# Tuning a nanobody against a bacterial TfoX domain protein

Target, a bacterial TfoX N-terminal domain-containing protein: MPINEKLNDRVREALAELPHVEEKYMFGGVCYMVNDKMCVGVVGDQLMCRVGEENLEAVQERPGCEQMQMNGRPMKAYVLVSEQGMLTNSDFHFWIDTCLAFNPHAKAAAKRKAK

Starting binder, a 122-residue nanobody (VHH): EVQLVESGGGLVQPGGSLTLSCAASGFTFSSYGMAWYRQAPGKKRELVAGIDVGGIAQYMDSVKGRFTISRDNAKNSVYLQMNSLRAEDTAVYYCARNRDPDAPFFFEIDSWGQGTLVTVSS

The predicted pose of the binder on its target:
Amino acid sequence: MPINEKLNDRVREALAELPHVEEKYMFGGVCYMVNDKMCVGVVGDQLMCRVGEENLEAVQERPGCEQMQMNGRPMKAYVLVSEQGMLTNSDFHFWIDTCLAFNPHAKAAAKRKAK
Amino acid sequence: EVQLVESGGGLVQPGGSLTLSCAASGFTFSSYGMAWYRQAPGKKRELVAGIDVGGIAQYMDSVKGRFTISRDNAKNSVYLQMNSLRAEDTAVYYCARNRDPDAPFFFEIDSWGQGTLVTVSS
């Protein structure tokens, strides 16, 4: 399924002023890495949000929010948010802000030195 | 200490095949997702394929149907079978360990191999 380019543009714009943001293509979507850590992405028409295991229960009752599953396994720290969860700009930015608030606490991927 | 050692690269004609191997050591191999990345000259390193702890594979669209990732937990090894090779598949191929076995994709890599060169040319 092709990604929603309008939604992707909204995410890119929301992160535009941040340093150290990298877009990475993934299977059926795009992932935004913030400070080398997965933060938020777009999968089809949905926003993929890394909210953290502790926040999952708090947010999963919001409209349009479902715990993300991969191959039938629930992902402990991730939710998918549909259009119903982003009806207003305030709703959209709630999810962006939630992802950014968790991002400093996420584990970073290991890096190899460039030399 | 974690080590990933790739082998099997070489020169191959368009339409040909190669099998890449990655021997892993220094960690509990069966507890980690594994991936293959590649880096063509002048380009960013990009994901090619990943395989989770349960053996479920995912592929980037550019290689789907031509490449097959597999793992053998008894041999601590991951493989990439590459068929129907094209000039654009020319790259250094890297074995990679995914940091979190429950991460949805293979972008949070915590260990890399040294790479093995694949050249597709007539």
């Amino acid at each position: 399924m092709p990604i929603n380019e309008k939604l992707n543009d909204r995410v890119r714009e929301a992160l535009a002023e941040l340093p150290h943001v990298e877009e990475k293509y993934m299977f059926g979507g795009v992932c935004y890495m913030v400070n080398d850590k997965m933060c938020v992405g777009v999968v089809g028409d949905q926003l993929m949000c890394r909210v953290g295991e502790e926040n999952l229960e708090a947010v999963q009752e919001r409209p349009g929010c479902e715990q993300m599953q991969m191959n039938g396994r629930p992902m402990k720290a991730y939710v998918l948010v549909s259009e119903q969860g982003m009806l207003t700009n305030s709703d959209f930015h709630f999810w962006i802000d939630t992802c950014l608030a968790f991002n400093p606490h996420a584990k970073a991927a290991a890096k190899r030195k460039a030399k | 200490e974690v080590q990933l050692v790739e082998s099997g690269g070489g020169l191959v004609q368009p339409g040909g095949s190669l099998t890449l191997s990655c021997a892993a050591s220094g960690f509990t191999f069966s507890s980690y997702g594994m991936a293959w990345y590649r880096q063509a000259p002048g380009k960013k390193r990009e994901l090619v394929a990943g395989i989770d702890v349960g053996g479920i594979a995912q592929y980037m669209d550019s290689v789907k149907g031509r490449f097959t990732i597999s793992r053998d937990n008894a041999k601590n090894s991951v493989y990439l079978q590459m068929n129907s090779l094209r000039a654009e598949d020319t790259a250094v191929y890297y074995c990679a360990r995914n940091r979190d076995p429950d991460a949805p994709f293979f972008f949070e890599i915590d260990s890399w191999g040294q790479g093995t060169l694949v050249t597709v040319s007539s």

The target site combined strands and loops. The strands carried hydrophobic residues, including M26, C31, M33, M38, M48 and Y78, among charged ones such as K24, K37 and R50. The loops added F27, a methionine-rich stretch from M68 to M75, and K107 followed by a run of alanines.

All structures and binding effects described here were computed, not measured. Residues are numbered sequentially along each chain, without an antibody numbering scheme. Every mutation was made in the binder, on the best design so far, called the baseline. The first baseline was the starting nanobody, which could not be placed on the target with confidence.

## 1. A103->G

The first mutation removed the methyl group of A103 in CDR3, the binder's third binding loop. Without a reliable starting pose, the alanine's contacts were unknown.

Predicted affinity stayed about level with the baseline. The pose remained uncertain, so the extra backbone freedom of glycine brought no evident benefit, and A103 was kept.

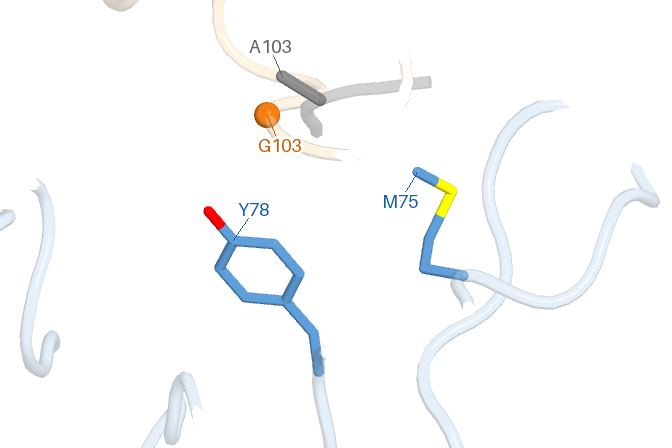
Close-up of A103->G, with the old side chain in gray, the new one in orange, and target residues M75 and Y78 in blue. Each close-up shows one of several predicted models, with close polar atoms joined by dashes; the description keeps to bonds found in a majority of the models.

## 2. D102->Q and P104->Y

This design removed a negative charge from CDR3 and exchanged a rigid proline for a large aromatic residue. Neither original residue had known partners.

Following these mutations, the binder was predicted to bind about as strongly as before. It still lacked a dependable pose in which to judge the new side chains, and the baseline stood.

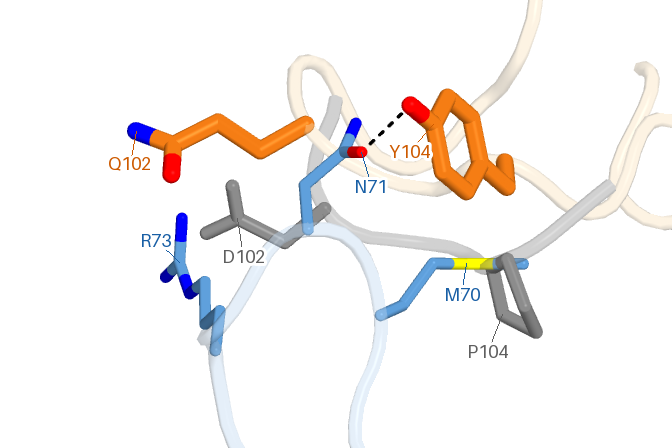
P104->Y and D102->Q with target M70, N71 and R73, the old binder laid onto the new pose.

## 3. Y59->L and R99->T

Binder Y59 in CDR2 became leucine, and R99 in CDR3 became the short, uncharged threonine. What the old residues touched was unresolved.

Against the baseline, the variant roughly tied on computed affinity. Binder T99 rested against target K107, while binder L59 only grazed target F27. These contacts could now be described, but they came with no clear gain, and neither mutation was carried forward.

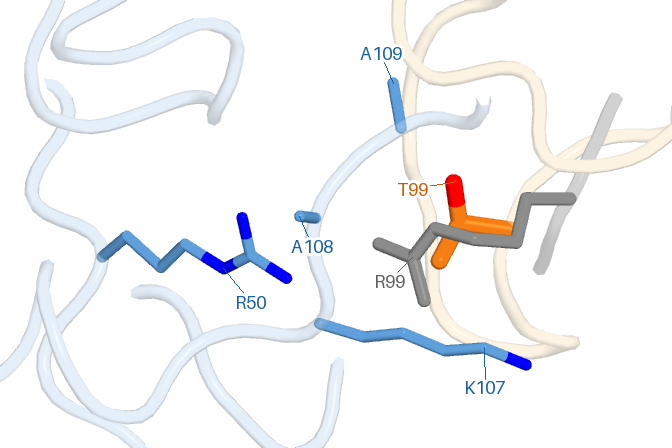
R99->T with target R50, K107, A108 and A109.

## 4. F107->K and E108->D

In CDR3, a positively charged lysine replaced aromatic F107, and E108 was shortened by one carbon while keeping its charge. Neither had established contacts in the baseline.

The pair was predicted to leave the binder less able to bind the target, and it was dropped. No trustworthy pose emerged to explain the loss or to point to either mutation.

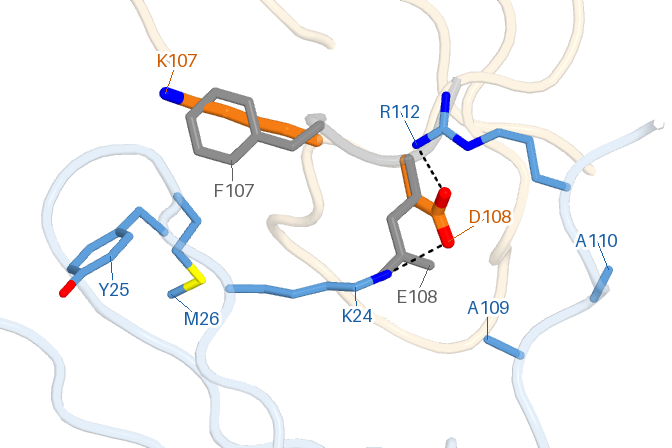
F107->K and E108->D with target K24, Y25, M26, A109, A110 and R112, the old binder laid onto the new pose.

## 5. F107->H

Binder F107, its partners still unknown, was next changed alone. Histidine preserved a flat ring but made it smaller and more polar.

This mutation was expected to leave affinity essentially intact. The binder's placement stayed unclear, although the tie suggested that phenylalanine itself was not essential here. The baseline did not change.

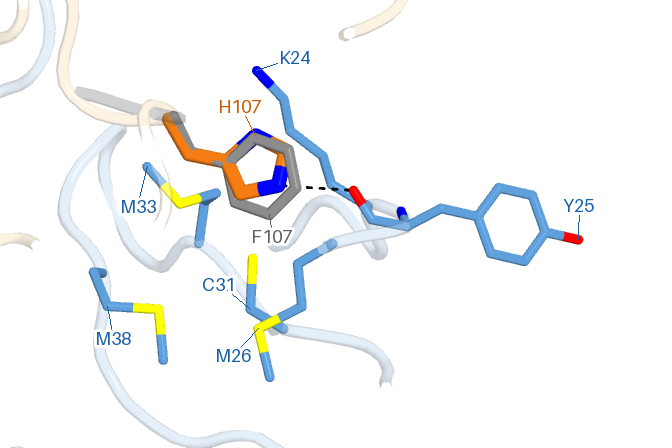
F107->H with target K24, Y25, M26, C31, M33 and M38.

## 6. Q58->R and I109->V

This design added a positive charge to CDR2 and trimmed one carbon from a hydrophobic side chain in CDR3. No contacts could be assigned to either old residue.

The computed verdict was largely unchanged binding. With the pose again unsettled, the structure offered no explanation, and both mutations were left behind.

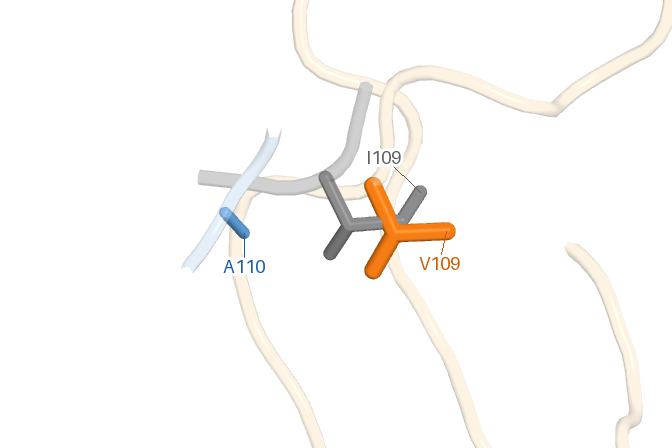
I109->V with target A110.

## 7. F107->M and E108->R

Binder F107 became a flexible methionine, and the negative charge of its neighbor E108 was reversed. Their baseline contacts remained undefined.

Predicted affinity diminished relative to the baseline, and the design, which had no reliable pose, was discarded. Both designs that had altered binder E108 had now lost ground, hinting that the glutamate mattered, though each had also changed position 107.

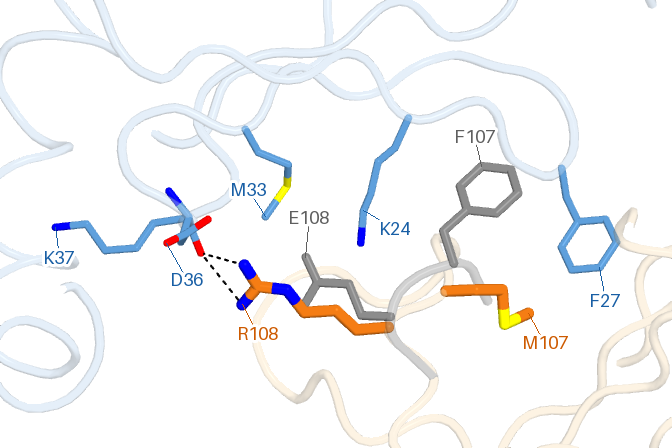
E108->R and F107->M with target K24, F27, M33, D36 and K37, the old binder laid onto the new pose.

## 8. G50->S

Binder G50 in CDR2, which had no known target partner, received a small polar side chain.

Following G50->S, the binder was modelled as binding more weakly, so glycine stayed. The pose was too uncertain for contacts to explain why. Because the mutation came alone, one possible inference was that this position needed the small size or backbone freedom of glycine.

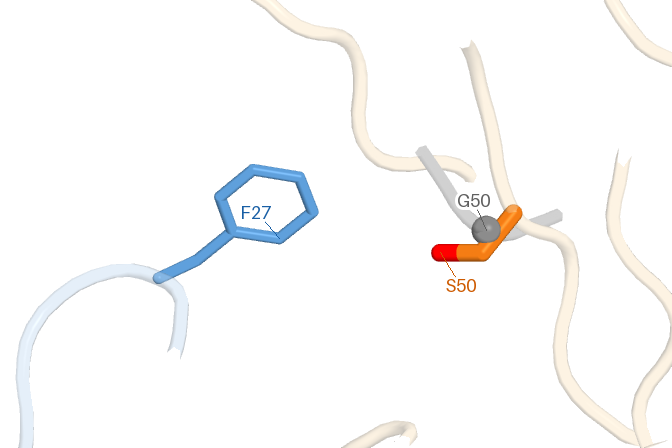
G50->S with target F27.

## 9. I56->G and R99->L

This design removed the side chain of I56 in CDR2 and replaced charged R99 in CDR3 with hydrophobic leucine. Neither old residue had a defined place on the target.

Against the baseline, the variant won on predicted affinity and became the new baseline. Binder L99 packed against target K107, and binder G56 lightly brushed target N71.

Leucine may have suited the hydrocarbon stem of that lysine while avoiding the repulsion an arginine could meet there. Charge removal was probably not the whole story, since threonine had reached the same lysine in design 3 without a gain. The loss of the I56 side chain could also have contributed.

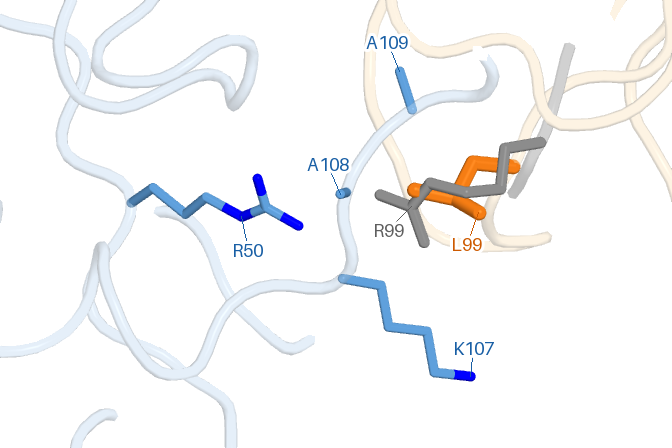
R99->L with target R50, K107, A108 and A109.

## 10. F107->V

In the new baseline, binder F107 lay against target K24, M26 and C31. It was replaced by the smaller, branched valine.

The mutation was predicted to leave the binder far better able to bind, and it was carried forward. Binder V107 formed a backbone hydrogen bond to target K24 and nestled against target M26, C31 and M33. The pose also shifted, bringing binder L47, Q58 and M60 onto target F27. In exchange, binder V53, D102 and P104 lost their packing with target R73, K76 and M68, respectively.

Valine favors an extended backbone, and its compact hydrophobic side chain plausibly let CDR3 settle closer to the target's strands. Shrinking one residue had rearranged contacts well beyond its own position.

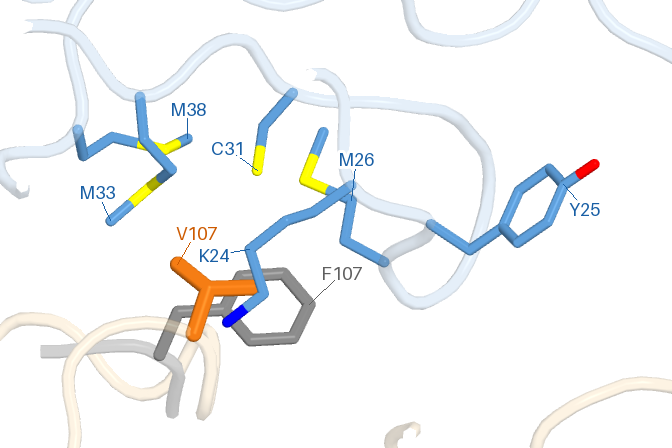
F107->V with target K24, Y25, M26, C31, M33 and M38.

## 11. D52->N and E108->R

This design neutralized binder D52, which hydrogen-bonded to target N71, and reversed the charge of binder E108. That glutamate packed against target M33, K37 and M38, hydrogen-bonded to the M38 backbone, and formed a salt bridge with target R50.

The mutations were expected to lower affinity sharply and were rejected. The binder could no longer be placed reliably. An arginine facing target R50 would turn attraction into repulsion, making E108->R the likelier cause, although D52->N was not tested separately.

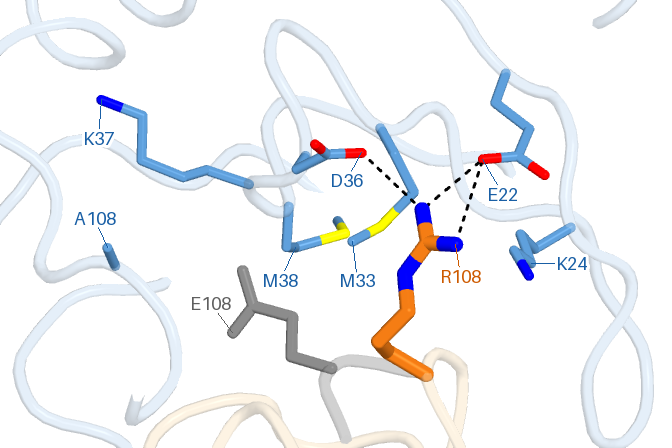
E108->R with target E22, K24, M33, D36, K37, M38 and A108.

## 12. R97->F and E108->T

Binder R97, which had no consistent target contact, became phenylalanine. Binder E108, the partner of target R50 and the M38 backbone, became threonine.

The predicted verdict was greatly reduced binding, so the baseline held. The pose again became uncertain. Threonine lacked both the reach and the charge of glutamate, which suggested that losing the acid could be costly even without reversing it. R97->F might also have disturbed the shape of CDR3.

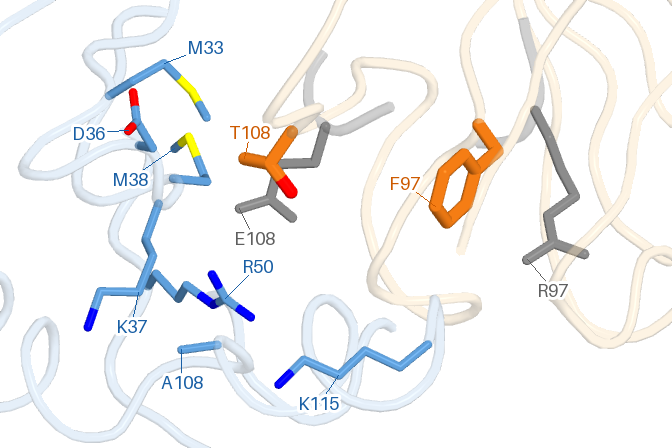
E108->T and R97->F with target M33, D36, K37, M38, R50, A108 and K115.

## 13. L99->F and F105->P

Binder L99, which touched target A108, grew to phenylalanine. Binder F105, which lay among target M48, M68, M70, M75 and Y78, shrank to proline.

Computed affinity improved over the baseline, and both mutations were adopted. Binder F99 spread across target K107, A108 and A109. Binder P105 touched only target M70, while the neighboring P104 sat against target M38, M48, M68, M75 and Y78.

Elsewhere, binder Y37 gained packing with target K24, binder K44 hydrogen-bonded to the backbone of target E23, and the backbone of binder P101 hydrogen-bonded to target R73. Binder P104 left target M70, and binder E108 left target K37.

The broad ring at 99 probably covered its loop more fully, and proline may have stiffened CDR3 in a useful shape. Since they arrived together, neither could take sole credit.

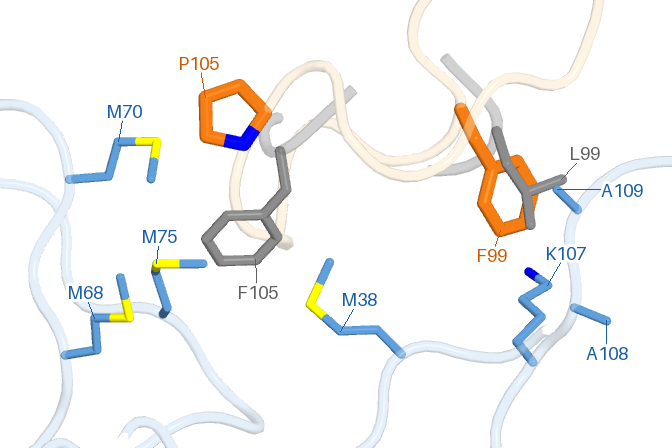
F105->P and L99->F with target M38, M68, M70, M75, K107, A108 and A109.

## 14. D110->F

Binder D110 in CDR3 made only glancing contact with target A109 and A110. It was changed to a bulky, uncharged phenylalanine.

Following D110->F, the binder was predicted to bind much more weakly, and aspartate was retained. The new ring reached target K113, but binder Y37, K44 and A103 lost their respective contacts with target K24, E23 and Y78. The aspartate may have supported the loop's shape or complemented the target's positively charged tail. Light contact had not meant that the position was free to change.

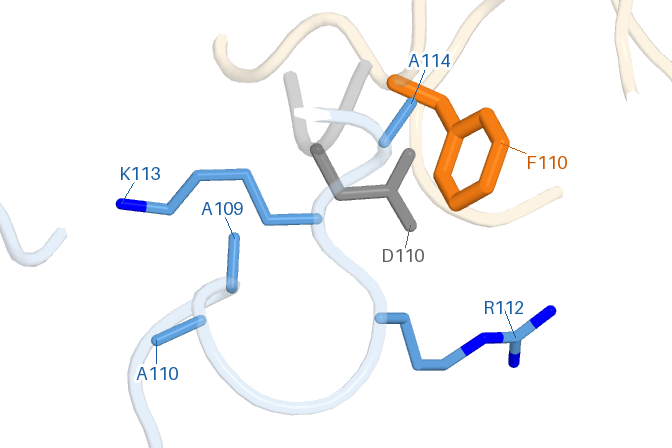
D110->F with target A109, A110, R112, K113 and A114.

## 15. G50->M and V107->R

Binder G50, which just reached target F27, became methionine. Arginine replaced binder V107, which hydrogen-bonded through its backbone to target K24 and packed against target K24, M26, C31, M33 and M38.

Against the baseline, this variant lost heavily on modelled affinity and was set aside. No dependable pose remained. A long, charged side chain probably fitted poorly in valine's hydrophobic niche, and methionine may have crowded the space near target F27. Either could have caused the loss.

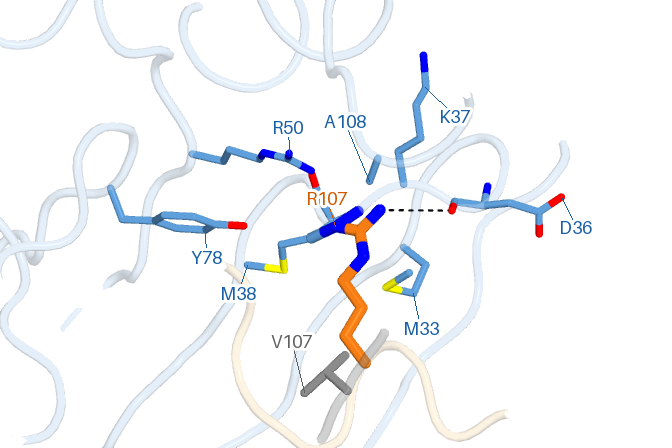
V107->R with target M33, D36, K37, M38, R50, Y78 and A108.

## 16. G50->S and D52->E

In CDR2, G50 became serine and D52 was lengthened to glutamate. The old residues only skimmed target F27 and N71, respectively.

The pair was predicted to leave the binder far less able to bind, and it was not kept. The pose shifted, and binder S50 made no lasting target contact. Binder E52 and D100 gained salt bridges with target R73 and R50, but binder Y37, K44 and M60 lost their hold on target K24, E23 and F27.

The new salt bridges apparently could not make up for the lost framework contacts. Serine at 50 had already been unfavorable alone in design 8, though D52->E may have added to the damage.

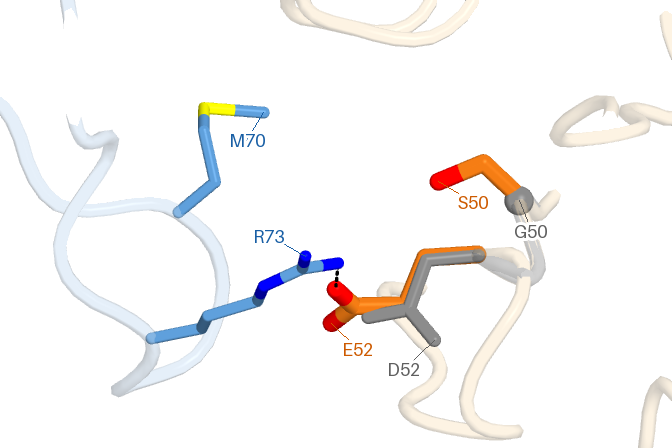
D52->E and G50->S with target M70 and R73, the old binder laid onto the new pose.

## The final design and what the target favored

The best sequence came from design 13: EVQLVESGGGLVQPGGSLTLSCAASGFTFSSYGMAWYRQAPGKKRELVAGIDVGGGAQYMDSVKGRFTISRDNAKNSVYLQMNSLRAEDTAVYYCARNFDPDAPPFVEIDSWGQGTLVTVSS

It differed from the start by I56->G, R99->F (by way of leucine), F105->P and F107->V. Its predicted binding was far better than that of the starting nanobody, and its interface was modelled with confidence.

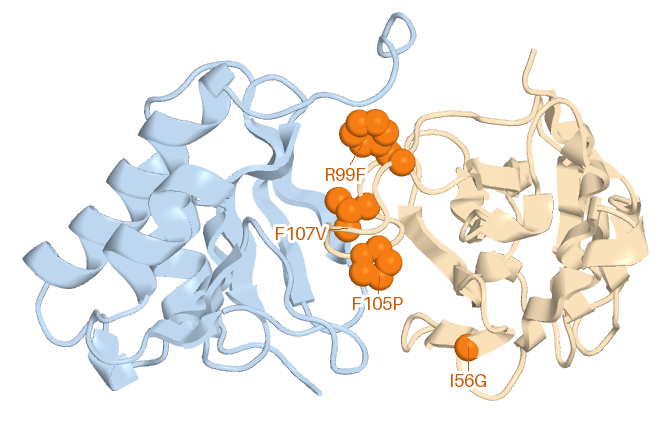
The whole final complex, with the target in pale blue, the binder in pale orange, and side chains that differ from the start as orange spheres.

The predictions favored an interface carried mainly by CDR3. Binder position 107 gave the clearest lesson: a compact hydrophobic valine fitted against target M26, C31, M33 and M38, with its backbone bonded to target K24. Beside it, glutamate at binder 108 supplied the charge and reach for target R50 and the M38 backbone. Every design that replaced it fared worse, though always with a second mutation present.

An aromatic ring at binder 99, against target K107 to A109, was favored jointly with proline at binder 105. Binder P104 and P105 covered the target's methionine-rich patch, and binder D102 paired with target R73. Binder L47, Q58, M60 and F106 gathered around target F27, while framework residues Y37 and K44 held target K24 and E23.

The predictions argued against adding a side chain at binder G50, placing a positive charge at binder 107 or 108, or exchanging binder D110 for a bulky aromatic residue. Overall, they favored close hydrophobic packing, supported by backbone hydrogen bonds and a well-placed glutamate, in a pose that kept the framework against the target.